# Fitting a minibinder to a Streptomyces DUF4304 protein

How can a small protein cover oily, aromatic helices while accommodating the arginines among them? Nonpolar surfaces favor burial, whereas charges need water or a partner. This site on a DUF4304 domain-containing protein from Streptomyces poses both demands to a three-helix, 68-residue binder.

Target sequence: MFAQLAPFCEPAFLAVYRGFLRNALIGVLMEAEFTPEASDGVDCDFVRAYNGFSQFWFVSLQFTHPGLDACGNRAFWSAALPSGVTFLNDLNDVLSCYKEALDGTDFAGSRLYRISMREGIPYQAVARRTLAGGLAARDRLLALAADDQHPHVERYAAGYVYFHLRCRRYRWNDIYPGLTPTDT

Starting binder: MPDLDGMTPEELGEEILSRLRGDAESFPEAVTPFVAAVKAHMALIHAALNGEIDDDDQELIDDFASYA

The predicted pose of the binder on its target:
Amino acid sequence: MFAQLAPFCEPAFLAVYRGFLRNALIGVLMEAEFTPEASDGVDCDFVRAYNGFSQFWFVSLQFTHPGLDACGNRAFWSAALPSGVTFLNDLNDVLSCYKEALDGTDFAGSRLYRISMREGIPYQAVARRTLAGGLAARDRLLALAADDQHPHVERYAAGYVYFHLRCRRYRWNDIYPGLTPTDT
Amino acid sequence: MPDLDGMTPEELGEEILSRLRGDAESFPEAVTPFVAAVKAHMALIHAALNGEIDDDDQELIDDFASYA
Repeated sequence: MFAQLAPFCEPAFLAVYRGFLRNALIGVLMEAEFTPEASDGVDCDFVRAYNGFSQFWFVSLQFTHPGLDACGNRAFWSAALPSGVTFLNDLNDVLSCYKEALDGTDFAGSRLYRISMREGIPYQAVARRTLAGGLAARDRLLALAADDQHPHVERYAAGYVYFHLRCRRYRWNDIYPGLTPTDT
Repeated sequence: MPDLDGMTPEELGEEILSRLRGDAESFPEAVTPFVAAVKAHMALIHAALNGEIDDDDQELIDDFASYA
């Protein structure tokens, strides 16, 4: 299958893939170099756009439908990338809340906690706002989709949420046993 | 334990889940094509790079995969 996909990947698009991977590596390095002493001055929103690998992962949407091919749909992809990255990051931050609340080290390092401390508002208020922001980004992403693209973008976004709810790592089946884990 | 202003982790999780439960139950089949798309993406990157990912890059990729 994967050798069959390589002929459909133009060299310019490969350069974009490598660029997104390098952005993610830079984001991880930025996070590692920011000490606790500098944490109040760190723009955790800027770092989050890089260290989450979301630019890199969002491109996988093109494999859901031929009409979402990145080379043939450059206008869509240029407009969609910011909303797609926001959706993936905000939903991952929110979908990580429960497991992180159970582990104080993970909690203290989270973007939502850093925003709470920076703005002086309760963590749960940051989580609610972040969820609303992520769902708004999903709506913007869906609004960019043409009629033939829209069901596939919608299914991709739902699949991302469903994956987290059914992944043992995020522990959602602790709260709702009907969310039977699909994999580890 | 983190201070959630008197809210338990379970109460926070239940609020989040209540807002997203419809997604979890409306498209149960959506996870399969999502996972397939991610696997195709990873394999395409491996093929395109032809082993150009060095050990440091590979370690960071492996670390990221552990968070998924």

Every structure and binding effect here is computed, not measured. Each variant is built on the running best and compared with it. Changes are always in the binder, and residues with three-letter names are the target's unless marked otherwise.

## Proline 2 to serine, glutamate 10 to aspartate, valine 31 to threonine

What do two loop hydroxyls and a shorter acid in helix 1 do?

Prediction: Modelled affinity holds steady, and the start remains the running best. Position 2 lets go of Ala101 and Phe107, and the threonine only grazes Tyr162 and Phe163, where valine packs. The aspartate hydrogen-bonds to Tyr98, perhaps compensating.

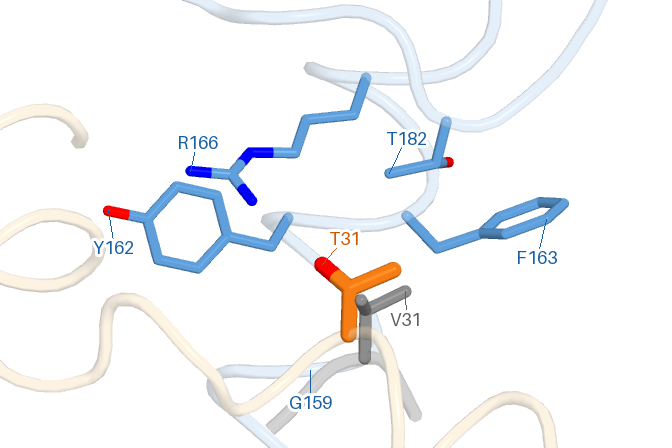
Valine 31 to threonine near Tyr162 and Phe163, with the old side chain gray, the new orange and target residues blue. Each close-up shows one of several predicted models, with close polar atoms joined by dashes; some don't hold up in repeat predictions, and the text doesn't count them.

## Isoleucine 16 to methionine

Does a more flexible hydrophobe matter in helix 1?

Prediction: Expected binding is about the same. The side chain keeps Val94 and trades Cys97 and Trp172 for Ala127 and Arg128, apparently an even exchange. It is not retained.

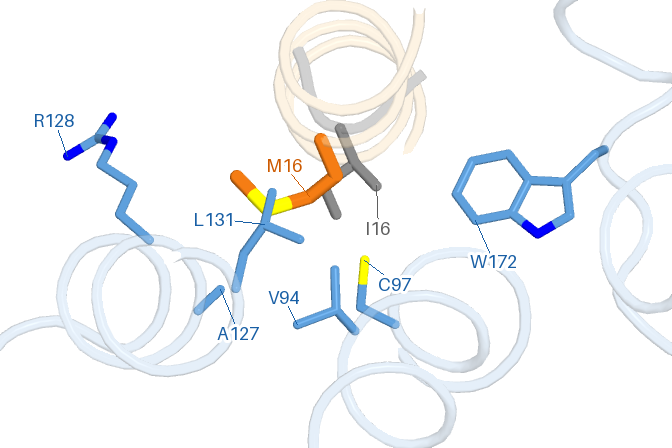
Isoleucine 16 to methionine among Val94, Cys97, Ala127 and Trp172.

## Methionine 1 to glutamine, glutamate 14 to glycine

What follows from a polar first residue and one less side chain in helix 1?

Prediction: Binding is about as likely, by the model, and neither change is kept. The methionine has little contact to lose, while glycine gives up most of glutamate's packing against Ile175, suggesting that contact is dispensable.

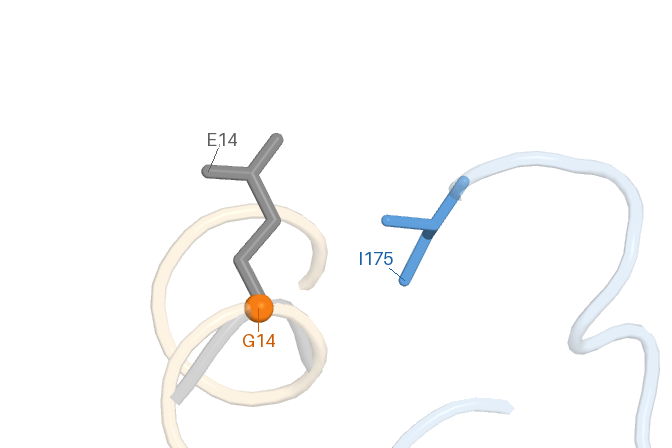
Glutamate 14 to glycine beside Ile175.

## Proline 9 to leucine, aspartate 57 to serine

How does the binder fare with a larger hydrophobe in helix 1 and one less charge in helix 3?

Prediction: Computed affinity stays level, so the start stands. Leucine covers Tyr98, Ala101 and Leu102 just as proline does. Serine forfeits a salt bridge to Arg22 without evident net cost.

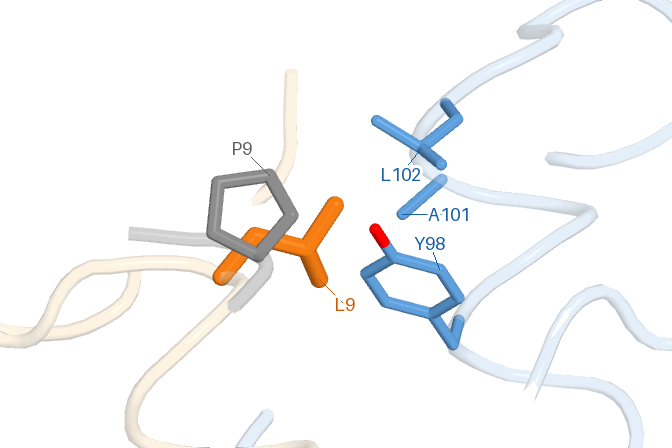
Proline 9 to leucine beside Tyr98, Ala101 and Leu102.

## Glycine 13 to alanine, histidine 41 to alanine, leucine 44 to arginine

What if helix 1 gains a methyl group while helix 2 loses a ring and gains a charge?

Prediction: The combination is expected to hurt and is dropped. The model cannot place this variant reliably. In the running best, the histidine hydrogen-bonds to Tyr17 and the Phe56 backbone, and the leucine lies against Leu5 and Phe63. Disrupting that patch may be responsible, though no change is isolated.

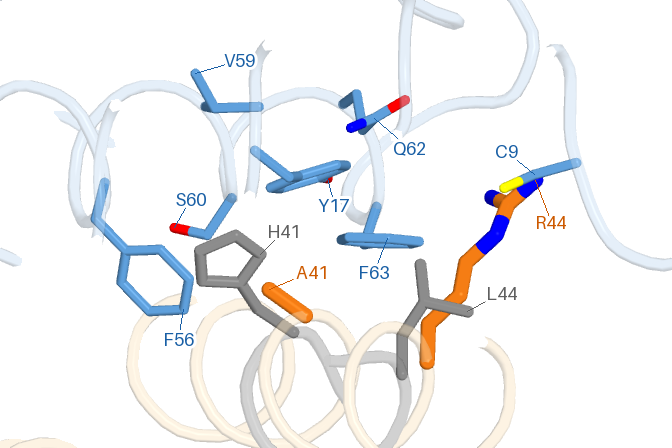
Histidine 41 to alanine and leucine 44 to arginine near Tyr17, Phe56 and Phe63.

## Histidine 41 to leucine

What does a purely nonpolar side chain do at this helix 2 position?

Prediction: Modelled affinity is essentially unchanged, and histidine stays. Leucine loses both hydrogen bonds but rests against Phe56, Trp57, Ser60 and Phe63, so packing seems sufficient here.

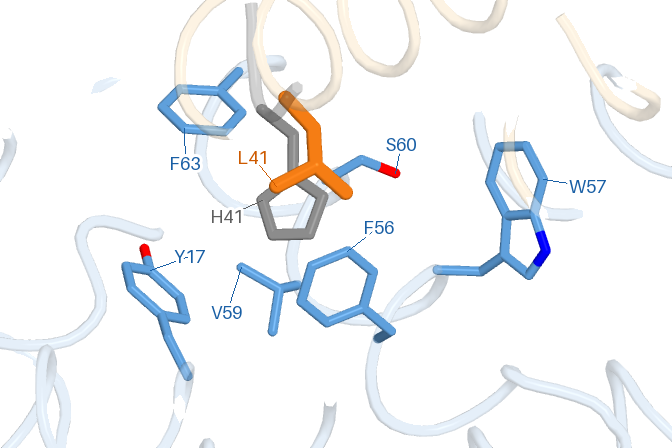
Histidine 41 to leucine among Tyr17, Trp57 and Phe63.

## Valine 35 to isoleucine, lysine 39 to tryptophan

How does the target respond to more nonpolar bulk on helix 2?

Prediction: Predicted affinity increases greatly, making this the running best. Lysine has no lasting contact, whereas tryptophan meets Tyr156, Gly159, Tyr160 and Phe163. Lacking a side chain, Gly159 plausibly leaves room for the broad ring among aromatic neighbors.

The binder shifts, and isoleucine reaches Thr64, Arg155 and Tyr156, where valine only brushes Phe163. The credit belongs to the pair.

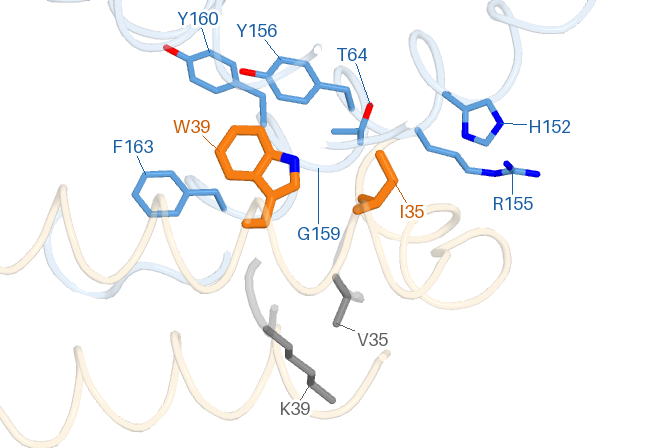
Lysine 39 to tryptophan and valine 35 to isoleucine near Thr64, Tyr156 and Phe163, with the old binder overlaid on the new pose.

## Methionine 42 to isoleucine, histidine 46 to lysine

What about branching and a positive charge farther along helix 2?

Prediction: This variant is far less likely to bind, by the model, and is discarded. No dependable complex emerges. Methionine packs against Trp57 and Ser60, while histidine sits among Trp57, Phe163 and Tyr170, hydrogen-bonding to the last. Lysine may suit those rings poorly, but either change could be responsible.

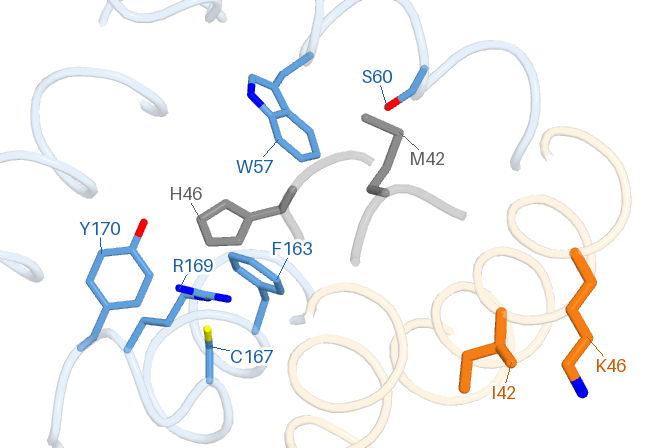
Histidine 46 to lysine and methionine 42 to isoleucine near Trp57, Phe163 and Tyr170, overlaid on the earlier pose.

## Aspartate 23 to tyrosine, methionine 42 to isoleucine

And if that isoleucine accompanies a new ring in helix 1?

Prediction: Predicted affinity decreases, so the running best stands. Tyrosine gains packing around Ala158 and Val161 but sacrifices the salt bridge to Arg138. The binder shifts, and position 42 loses Trp57 and Ser60. Either loss could outweigh the gains.

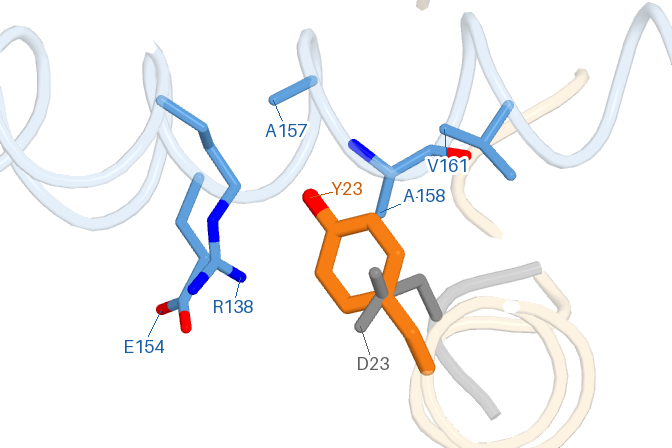
Aspartate 23 to tyrosine near Arg138, Ala158 and Val161.

## Phenylalanine 34 to proline

What does proline do early in helix 2?

Prediction: It is expected to help, and joins the running best. Both residues touch Thr64. Nearby, binder Val38 gains Ser60 and Tyr156, while binder Ile35 loses Tyr156. Proline is often comfortable in a helix's first turn, so its rigidity may help position this one.

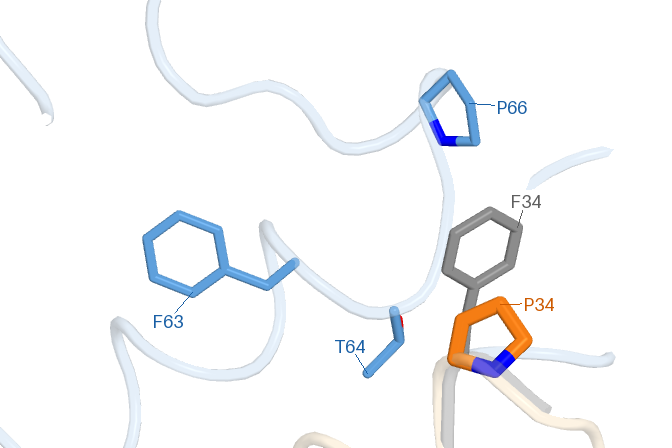
Phenylalanine 34 to proline beside Phe63, Thr64 and Pro66.

## Leucine 20 to lysine, tyrosine 67 to phenylalanine

What happens when helix 1 gains a charge and helix 3 loses a hydroxyl?

Prediction: Computed affinity decreases sharply, and both changes are dropped. The binder finds no convincing placement. Leucine nestles among Leu91, Leu95 and Leu131, where burying a charge should be costly. That seems the likelier cause, since the tyrosine only skims Tyr162.

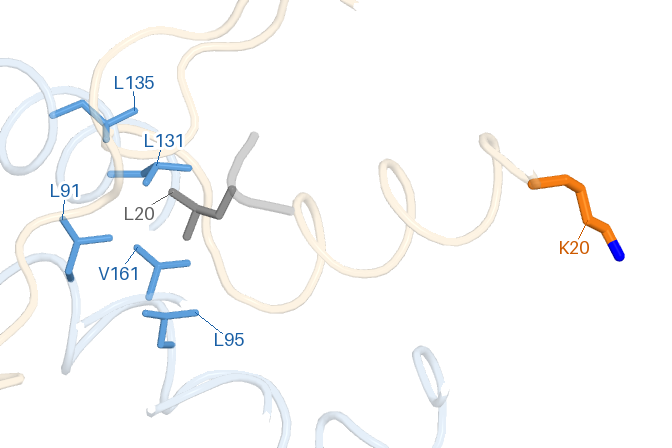
Leucine 20 to lysine among Leu91, Leu95 and Leu131, overlaid on the earlier pose.

## Methionine 42 to tyrosine

How does an aromatic ring fare here in helix 2?

Prediction: Binding becomes much less likely, by the model, so the running best is unchanged. Methionine's flexible chain fits against Trp57 and Ser60. A rigid ring might crowd them in this design, but there is no trustworthy structure to show it.

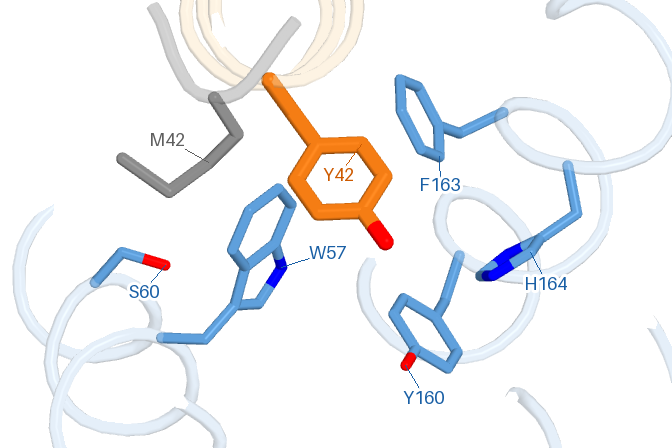
Methionine 42 to tyrosine near Trp57, Ser60 and Phe163, overlaid on the earlier pose.

## Tryptophan 39 to phenylalanine, alanine 43 to methionine, aspartate 56 to histidine

What comes of redistributing bulk on helix 2 and replacing an acid on helix 3?

Prediction: The set is expected to hurt badly and is not kept. Positions 39 and 43 retain their partners, though phenylalanine offers less surface than tryptophan. Histidine replaces the salt bridge to Arg168 with a hydrogen bond. The smaller ring and lost charge are both plausible causes.

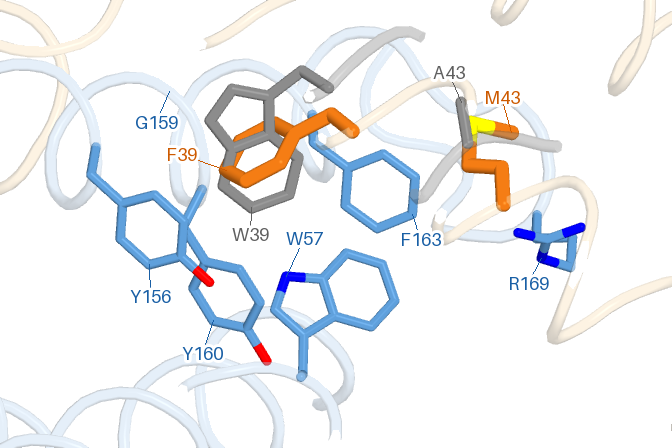
Tryptophan 39 to phenylalanine and alanine 43 to methionine near Trp57, Tyr156 and Phe163.

## Aspartate 5 to glutamine, phenylalanine 27 to isoleucine, leucine 49 to isoleucine

How do an amide in the opening loop and two helical isoleucines compare?

Prediction: Modelled affinity decreases steeply, and none is retained. Position 27 keeps Tyr162 but loses Ala158 and Gly159, while binder Ala24 and Pro28 lose Tyr162. Glutamine gives up a hydrogen bond to Gln124, and position 49 still meets Phe53. Thinner packing at the end of helix 1 may contribute.

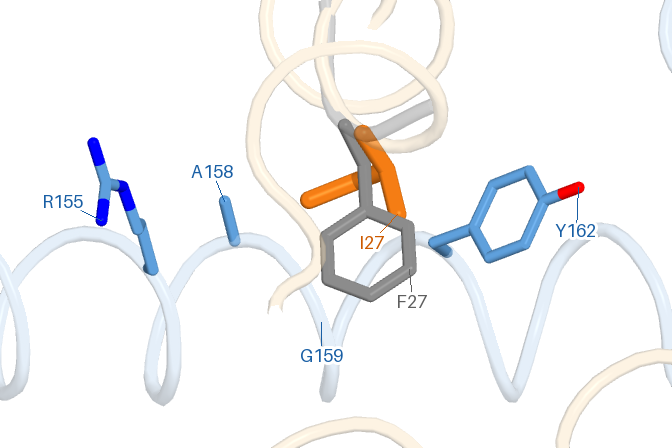
Phenylalanine 27 to isoleucine near Ala158, Gly159 and Tyr162.

## Glutamate 15 to phenylalanine, arginine 19 to glutamate, methionine 42 to tyrosine

What if the tyrosine comes with two changes in helix 1?

Prediction: Predicted affinity increases, and all three enter the running best. Phenylalanine surrenders a salt bridge to Arg128 but packs against it and Leu131. Position 19 keeps Leu131, and its negative charge may suit the nearby Arg128.

The tyrosine now lies against Trp57 and Phe163. Since it fares so poorly alone, its effect appears to depend on its companions, for reasons the contacts leave unclear.

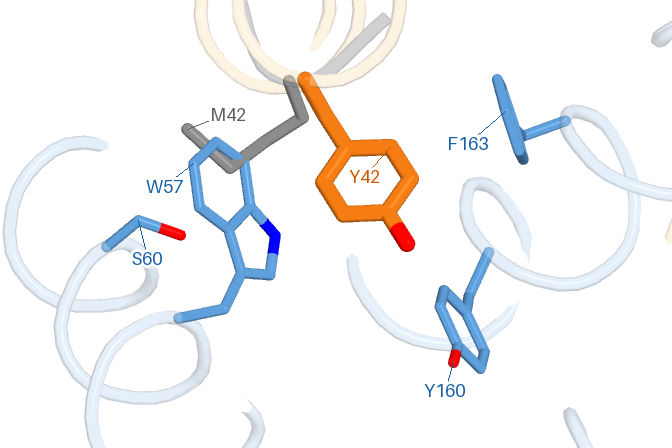
Methionine 42 to tyrosine among Trp57, Ser60, Tyr160 and Phe163.

## Alanine 47 to phenylalanine

Does a large ring late in helix 2 make a difference?

Prediction: It is expected to hurt greatly, and alanine stays. Neither side chain steadily touches the target, yet the binder shifts, and binder Leu4 and Phe15 lose Tyr123 and Leu131, respectively. The effect seems indirect, perhaps acting through the binder's own fold.

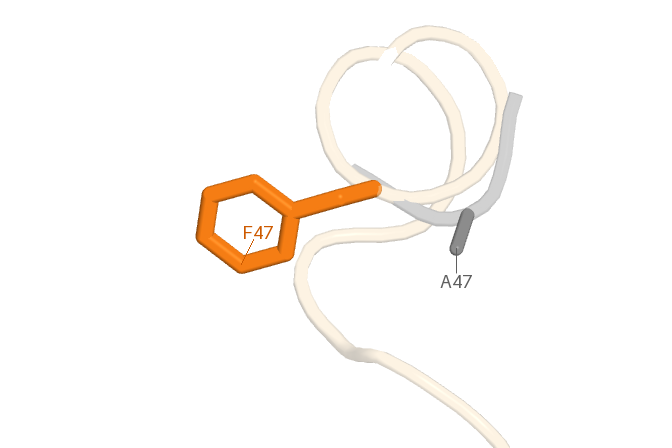
Alanine 47 to phenylalanine, with the old binder overlaid on the new pose and no target residue close enough to draw.

## Alanine 24 to valine, phenylalanine 64 to valine

What if one side chain grows in helix 1 while another shrinks in helix 3?

Prediction: The model finds binding far less likely, and the pair is discarded. No reliable arrangement appears. Alanine fits against Val161, Tyr162 and Leu165, and phenylalanine covers Tyr162 and Phe163. Valine may overfill the first space, underfill the second, or both.

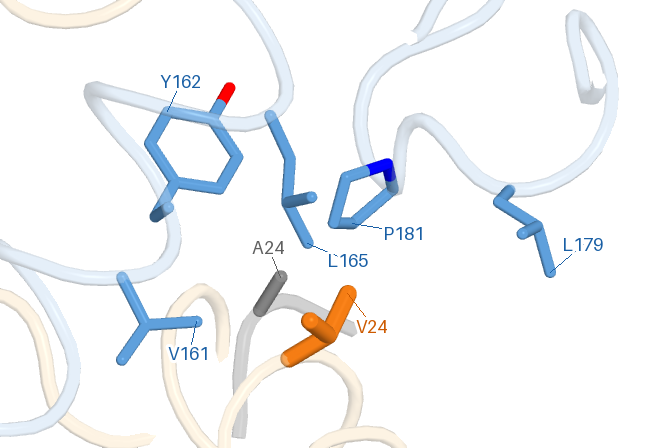
Alanine 24 to valine beside Val161, Tyr162 and Leu165.

## Isoleucine 45 to threonine

What does a smaller, polar residue do in helix 2?

Prediction: Expected affinity decreases greatly, so isoleucine stays. The variant has no credible placement, which the loss of a glancing contact with Trp57 hardly explains. Threonine might weaken the helix or the binder's core.

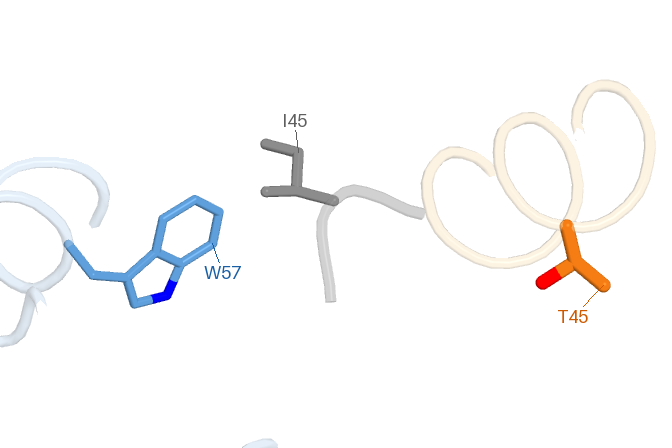
Isoleucine 45 to threonine near Trp57, overlaid on the earlier pose.

## What does this target want from a binder?

The overall best is predicted to bind far better than the start. It carries glutamate 15 to phenylalanine, arginine 19 to glutamate, phenylalanine 34 to proline, valine 35 to isoleucine, lysine 39 to tryptophan and methionine 42 to tyrosine.

Final binder: MPDLDGMTPEELGEFILSELRGDAESFPEAVTPPIAAVWAHYALIHAALNGEIDDDDQELIDDFASYA

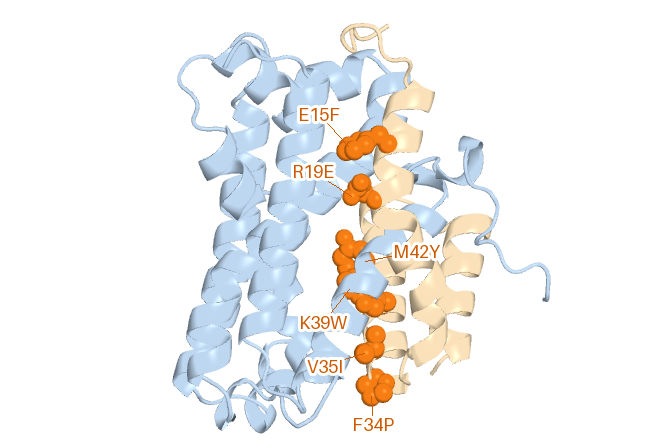
The final complex, with the target pale blue, the binder pale orange and changed side chains as orange spheres.

The predictions favor a nonpolar face on helix 1: binder Leu20 in the target's leucine cluster, a small residue at 24 and a ring at 27. On helix 2 they favor binder Pro34, Ile35 paired with Trp39 at the aromatic patch around the target's Gly159, and binder His46 beside the target's Tyr170. Acids at binder positions 23 and 56 pair with Arg138 and Arg168. Most of these preferences are inferred from grouped changes, and binder Tyr42 is favored only alongside the changes at 15 and 19.

The predictions argue against lysine at 20 or 46, isoleucine at 42 and paired valines at 24 and 64, again from grouped changes. They also disfavor threonine at 45 and phenylalanine at 47, even though those positions make little or no contact with the target.